Mutating a helical minibinder against OrgA/MxiK

The starting design is a 64-residue minibinder that lays two helices against its target, the bacterial type III secretion apparatus protein OrgA/MxiK.

Target sequence: MNDRFDIQGAVTRVMYQPADYLHSSRLFSGLPPAAQSASYRRMQNAAIMDHYRLPRERDFDLFSPLVIPLMRHWQQLPAVSCYLDMFIRHAYGLPDNTVPDLSQQAFLSLSPVLPLPEWPQADKQPDIPAVLPGQIAMTQLLSGFSPALAARFQLMTDASLSPADIRLPHLPDSLLPLVLHYVPFTA

Starting binder: MKKMSKKERNEEQIEFYEKLLKIIKKQIDEILNSDDDDDDDEEELEELEEYTKAIYKRIKKLKK

Here is the predicted structure of the unmutated complex.
């Protein structure tokens, strides 16, 4: 019970230190490991935020009940988005050749009680790359809460994948706190 | 589905590194124009010059 989570430190890292979570396929990942100084790290983060035009101001309420689960899950948000990916593929009948584990199955069991809106373009889709609907869903859900966080989540995704041709319907806002509840924390 | 070729990704990386170089050169200039001659500034200058060299080398590799 002395499990103290440093929420303000976590928010500061997510907002101003994207070098800490940038996907390895992104521009920064090719730099030499000799970049160890705090000054250089600040310059890297400034360049990342400038290049991707990340919103600099925090646009969400620190007292929102979403903040703690989001900050605690931040490093594993791509894994969280995989839960969304499976849920969406299940709900819309898209091909899915993954085998869900127990926590993923528990999340999927919510499908009958969490109706998703119709998606008219679903049957027009060719093979949709793995994880892509989940990443789009996470971005959409985060955008409804914080565009600043949504932009930062996109930096955690593989740069070689593009979601531009896939447009999900408006997903219920409750999906975000629910998926965060079902994903186990990693140490 | 795929919007970016490898060439386009390399060009984006070069743009990023050029922005990083601009920020680094600004920091180097601020250190050189400061009246503070301490050992930490000289160590930082040496590190920034190494990073500058490494970044130029990376840009050259991306251009082939």
């Amino acid at each position: 019970m002395n499990d103290r989570f440093d929420i303000q430190g976590a928010v500061t890292r997510v907002m101003y230190q994207p070098a800490d979570y940038l996907h390895s396929s992104r521009l920064f990942s090719g730099l030499p490991p000799a970049a160890q100084s705090a000054s250089y790290r600040r310059m890297q983060n400034a360049a990342i935020m400038d290049h991707y035009r990340l919103p600099r101001e925090r646009d969400f309420d620190l007292f929102s009940p979403l903040v703690i689960p989001l900050m605690r899950h931040w490093q594993q948000l791509p894994a969280v988005s995989c839960y969304l990916d499976m849920f969406i593929r299940h709900a819309y009948g898209l091909p899915d050749n993954t085998v869900p584990d127990l926590s993923q199955q528990a999340f999927l069991s919510l499908s009958p009680v969490l109706p998703l809106p119709e998606w008219p373009q679903a049957d027009k889709q060719p093979d949709i790359p793995a994880v892509l609907p989940g990443q789009i869903a996470m971005t959409q859900l985060l955008s409804g809460f914080s565009p600043a966080l949504a932009a930062r989540f996109q930096l955690m995704t593989d740069a070689s994948l593009s979601p531009a041709d896939i447009r999900l319907p408006h997903l219920p806002d409750s999906l975000l706190p629910l998926v965060l509840h079902y994903v186990p924390f990693t140490a | 589905m795929k919007k970016m070729s490898k060439k386009e990704r390399n060009e984006e990386q070069i743009e990023f590194y050029e922005k990083l170089l601009k920020i680094i050169k600004k920091q180097i200039d601020e250190i050189l124009n400061s009246d503070d001659d301490d050992d930490d500034d000289e160590e930082e200058l040496e590190e920034l010059e190494e990073y500058t060299k490494a970044i130029y080398k990376r840009i050259k590799k991306l251009k082939k």

The binder's first helix makes most of the contacts, with F16, L20 and I23 covering a largely nonpolar target surface that includes F28, Y40, M43 and A47. From its second helix, L48 meets target M43 and Y51 meets target Y40. All structures and binding outcomes here are computed by a predictive model rather than measured.

The first variant combines S5T and R58N. Binder S5 has no lasting target contact, and R58, on the second helix, only grazes target G30. When you put both into the binder, predicted affinity rises, and this becomes the running best. T5 stays clear of the target, N58 hydrogen bonds to the G30 backbone, and binder Q13 and Y17 gain contact with target F28. A short amide reaching an exposed backbone is a plausible explanation, though neither mutation is tested alone.

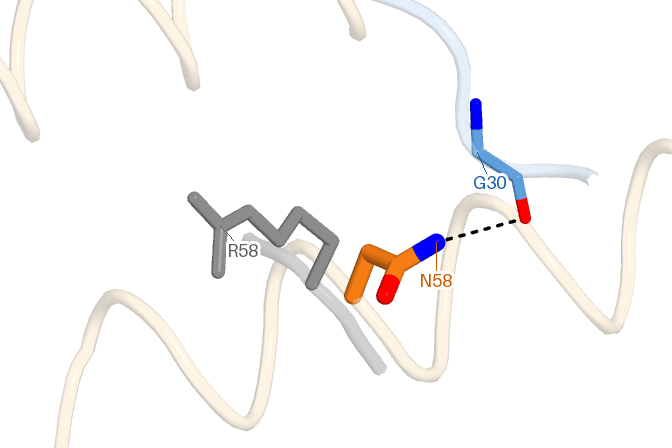
R58N beside target G30, with the old side chain gray, the new one orange and the target blue. Only one of the repeated predictions is pictured each time, with dashes for its possible hydrogen bonds; the text counts only contacts that most of the models share.

Next come L20M and I23V on the first helix. L20 rests against target Y40, M43 and A47, and I23 against M43, A46 and A47. With this pair, predicted binding comes out far weaker than for the running best, so both are dropped. The model cannot place the binder with confidence, leaving no new contacts to read. A more flexible side chain beside a shortened one may spoil the central fit, but their effects can't be separated.

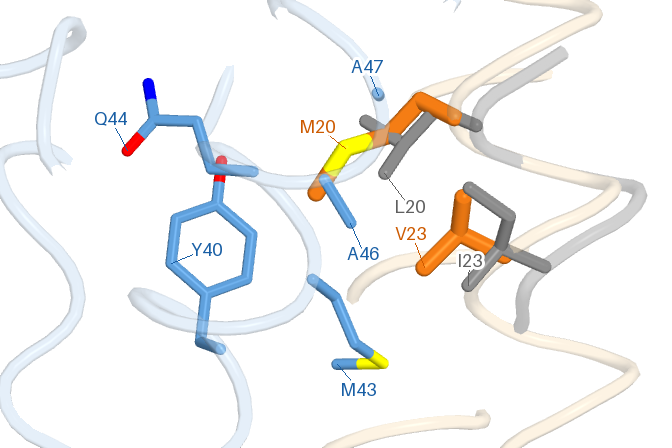
L20M and I23V with target Y40, M43, Q44, A46 and A47.

M4L changes a residue in the binder's N-terminal loop that brushes target A159. If it is engineered in, the target is expected to find the binder a looser partner, so methionine stays. L4 makes no persistent contact, though losing so faint a touch hardly explains the result.

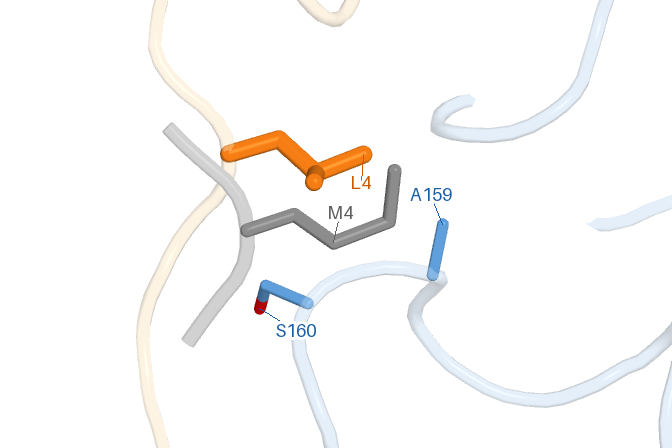
M4L near target A159 and S160.

L48N puts a polar side chain where the second helix leans on target M43. This mutation has a roughly neutral influence on predicted binding and is not kept. N48 only skims M43, while binder Q27 gains contact with it and binder E12 with target H51, which may compensate.

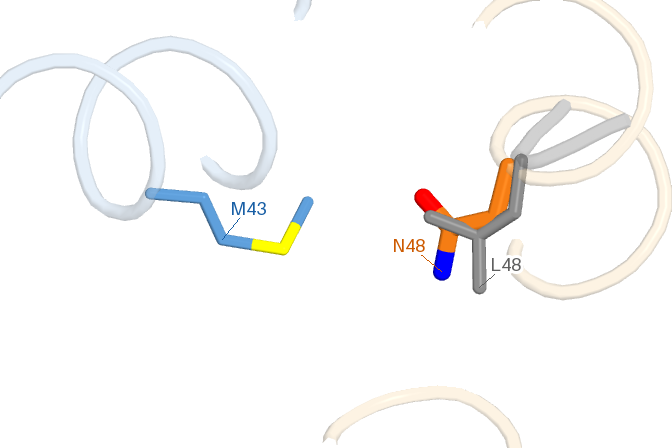
L48N beside target M43.

Q13N shortens a first-helix residue that lies against target F28. When you put it into the binder, predicted affinity falls, and Q13 is retained. N13 hardly reaches target L27 or F28, and binder Y17 loses its own contact with F28. Glutamine's extra methylene probably helps cover that ring.

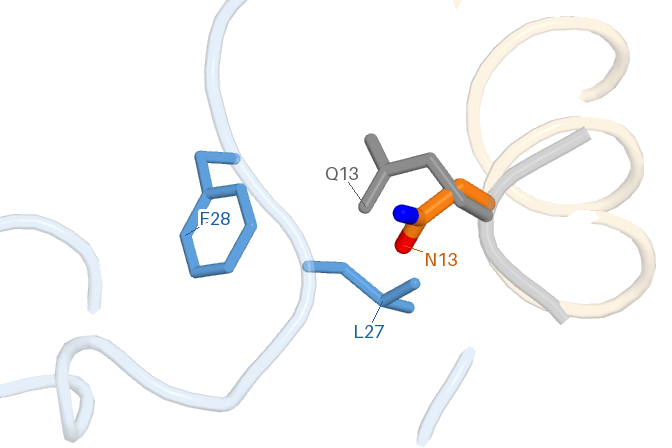
Q13N with target L27 and F28.

I24T and Q27T are tried together, late in the first helix, where I24 sits against target M43 and Q27 grazes it. With both, modelled binding is weaker than for the running best, and neither is kept. T24 loses steady contact, while T27 remains marginal. Binder Q13 and Y17 come off target F28 and L20 comes off target Y40. New contacts, including a salt bridge from binder K19 to target D50, apparently don't offset the lost packing.

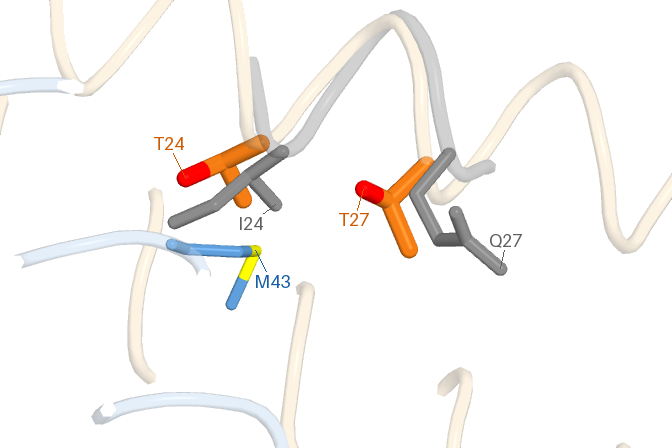
I24T and Q27T near target M43.

Y51I replaces a second-helix tyrosine that contacts target L31, Y40 and M43 and hydrogen bonds to S37. If this is engineered in, the target is predicted to find the binder a tighter partner, and the variant becomes the running best. I51 nestles among target P32, A34, A35 and Y40. Binder E44 gains a hydrogen bond to target S39, and E47 meets target A34. The compact side chain seems to let the helix settle against these small residues, outweighing the lost hydrogen bond.

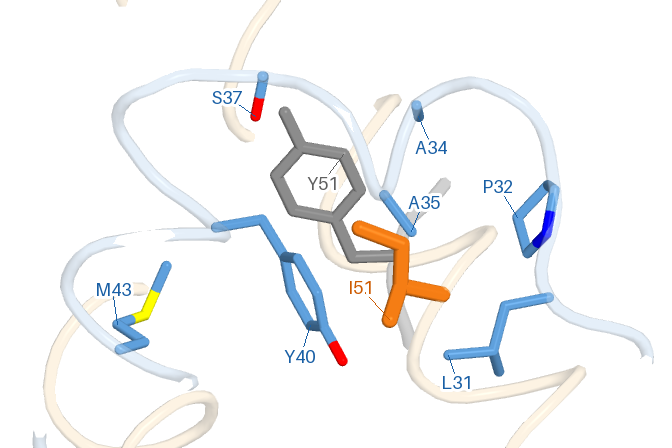
Y51I with target L31, P32, A34, A35, S37, Y40 and M43.

E12I changes a first-helix glutamate that lightly touches target H51 and Y52. In the model, this mutation disfavors binding, and it is discarded. I12 manages only a faint contact with H51. Glutamate can hydrogen bond to these target residues, as it does in some other variants, so losing that option may be the cost.

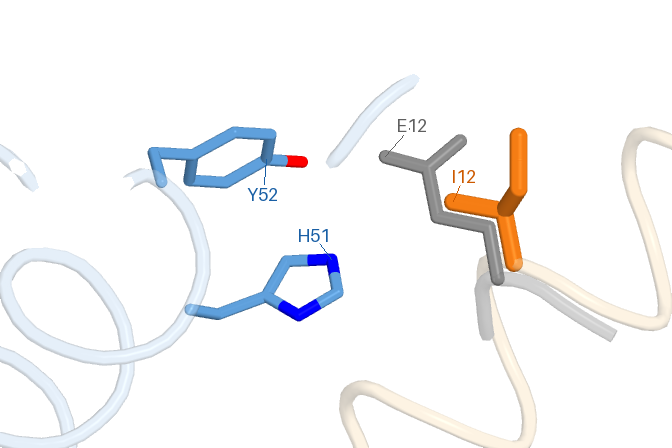
E12I beside target H51 and Y52.

E15D shortens another first-helix glutamate, one that just reaches target H51. When you put it in, predicted affinity holds, and the running best is unchanged. D15 both lies against H51 and hydrogen bonds to it, a reminder that an extra contact need not bring a gain.

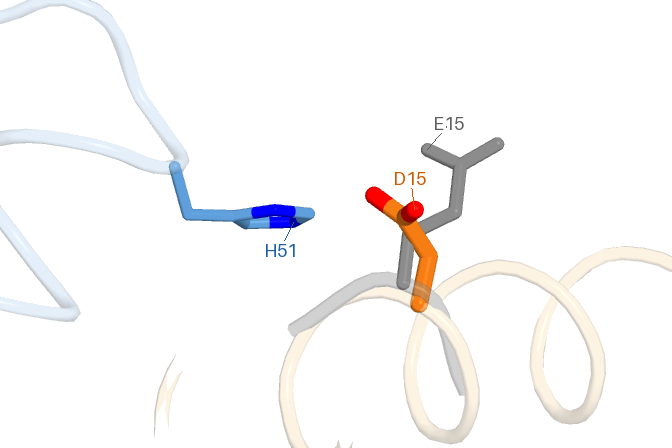
E15D beside target H51.

F16T replaces a first-helix ring surrounded by target F28, A47, I48, H51 and Y52. With threonine there, computed binding is far weaker than for the running best, so F16 stays. T16 keeps F28 and H51, even hydrogen bonding to the latter, but loses the other three. It is probably much too small and polar to fill this pocket.

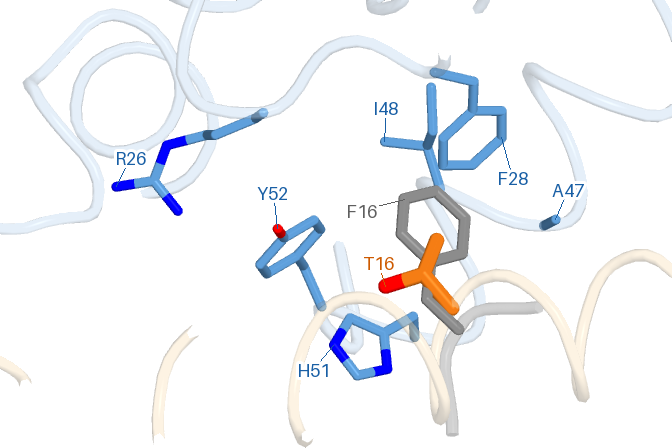
F16T with target R26, F28, A47, I48, H51 and Y52.

I51L swaps in an isomer at the binder position touching target P32, A34, A35 and Y40. If it is engineered in, the predicted result is a looser partner, and isoleucine remains. L51 misses A34, and binder N58 loses its hydrogen bond to the target backbone, by now at S29. Since both tyrosine and leucine trail isoleucine, shape seems to matter as well as size.

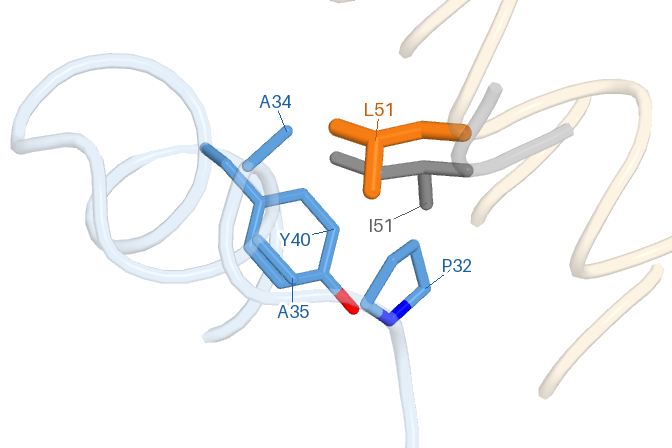
I51L with target P32, A34, A35 and Y40.

M1S and M4L are then paired in the N-terminal loop. Binder M1 contacts target L132 and L161, and M4 makes a backbone-to-backbone hydrogen bond with target S160. Together they have little influence on predicted binding and are not adopted. S1 meets target P129, while L4 only brushes A159 and S160. The contacts don't explain why the earlier M4L penalty disappears in this setting.

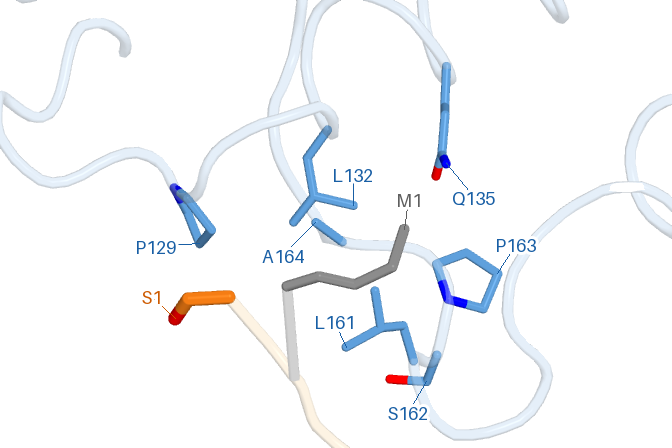
M1S with target P129, L132, Q135 and L161 through A164.

K19V removes a first-helix lysine that lies against target D50 and H51 and forms a salt bridge with D50. When you put valine there, predicted affinity rises, making this the running best. V19 contacts target A47 and H51. It likely extends the nonpolar patch between binder F16 and I23, which may be worth more than an exposed salt bridge competing with water.

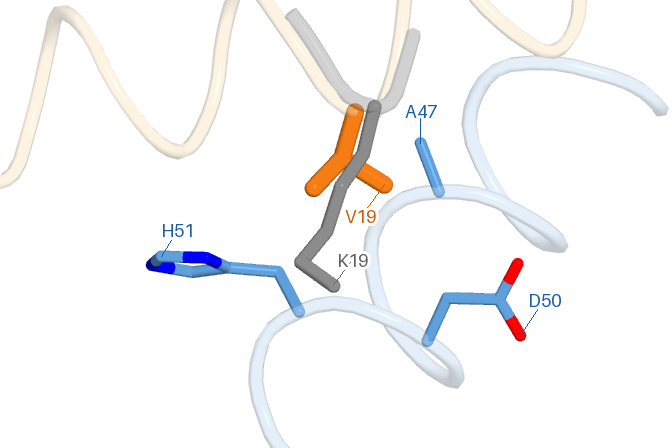
K19V with target A47, D50 and H51.

M1S is now tried alone, with M1 resting on target A130, V131 and L161. With serine, predicted binding is about equal to the running best, and M1 stays. S1 contacts target P129 and A164 instead. The shifting partners suggest a mobile terminus that contributes little.

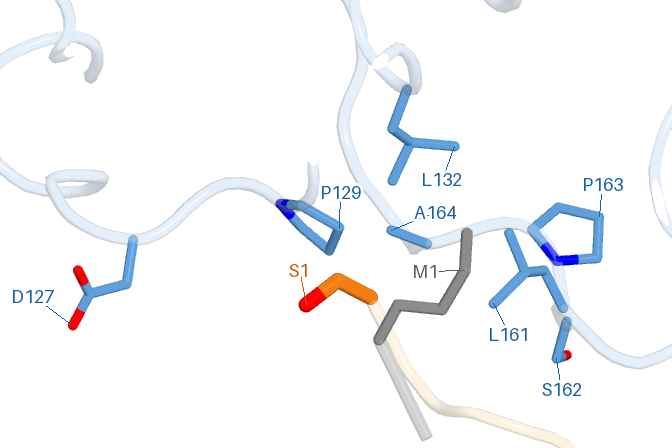
M1S with target D127, P129, L132 and L161 through A164.

K2Q and K3I replace two lysines in the same binder loop, which graze target S162 and S160 respectively. If both are engineered in, the target should, by prediction, find an essentially unchanged partner, and they are left out. Q2 forms a backbone-to-backbone hydrogen bond with S162, which needs no particular side chain, and I3 only skims target S160 and L161.

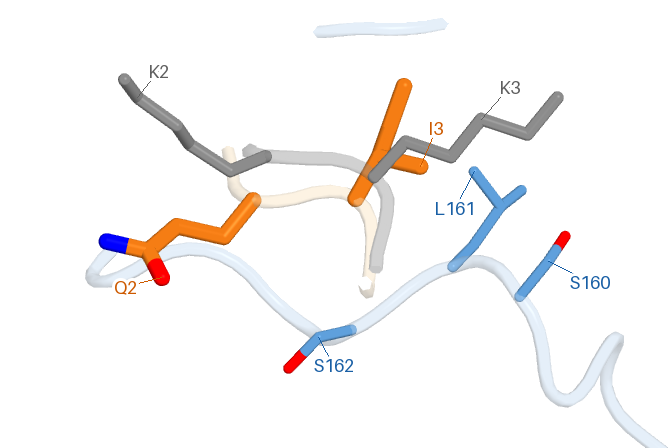
K2Q and K3I near target S160, L161 and S162.

V19A and L20V shrink two neighbors on the first helix. V19 touches target A47 and H51, and L20 touches F28, Y40 and A47. The pair disfavors binding in the model and is dropped. A19 scarcely reaches its partners, V20 keeps all three of its own, and binder F16 loses target A47. Thinner packing around A47 is a likely cause, though either mutation could be responsible.

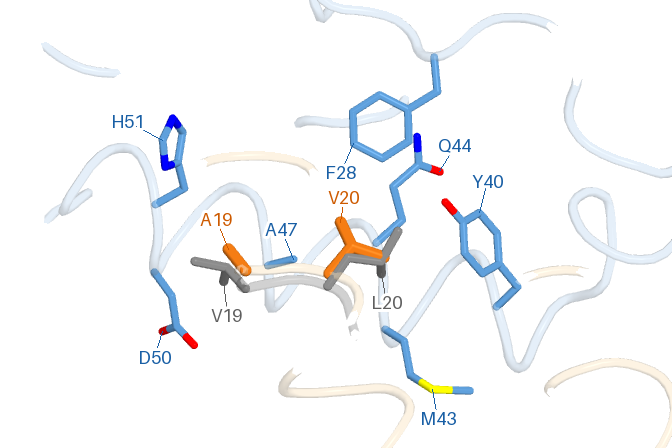
V19A and L20V with target F28, Y40, M43, Q44, A47, D50 and H51.

R9M replaces an arginine early in the first helix that hydrogen bonds to the backbone of target S25. When you put it in, predicted affinity holds, and R9 is retained. M9 lies against target A159 and S160 instead, apparently an even trade.

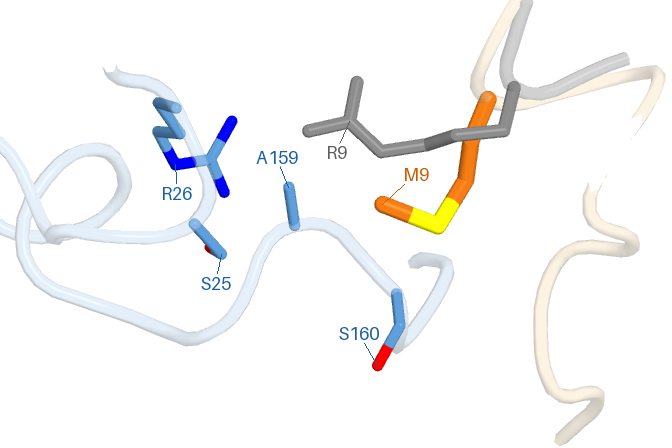
R9M with target S25, R26, A159 and S160.

The best design overall carries S5T, K19V, Y51I and R58N. It is predicted to bind far better than the start, with a confidently modelled interface.

Final binder: MKKMTKKERNEEQIEFYEVLLKIIKKQIDEILNSDDDDDDDEEELEELEEITKAIYKNIKKLKK

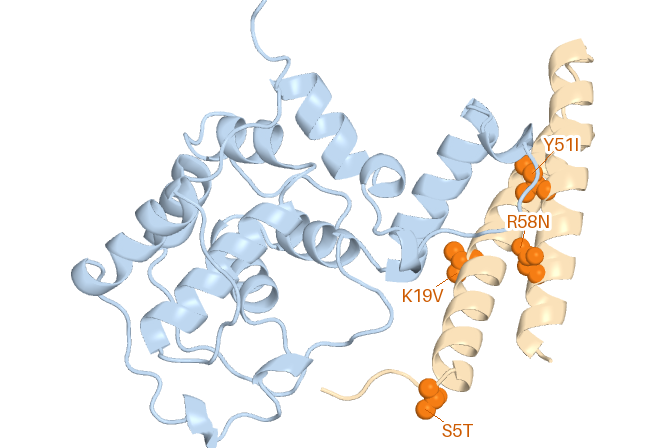
The final complex, with the target pale blue, the binder pale orange and side chains that differ from the start as orange spheres.

For this target, the predictions favor a well-filled nonpolar face on the first helix. Keep a large ring at binder position 16 for the pocket formed by target F28, A47, I48, H51 and Y52, and back it with V19, L20 and I23 around target A47. On the second helix, they favor isoleucine at 51 against target P32, A34, A35 and Y40, and possibly asparagine at 58 for the backbone around target S29 and G30. At the edge, binder E12 and Q13 are worth keeping.

The predictions argue against shrinking the central side chains, putting threonines at binder 24 and 27 together, or treating leucine and isoleucine as interchangeable at 51. Binder positions 1 to 3, 9, 15 and 48 tolerate the changes tried, while position 4 gives mixed results. Overall, close nonpolar fit appears to count for more here than extra hydrogen bonds or salt bridges.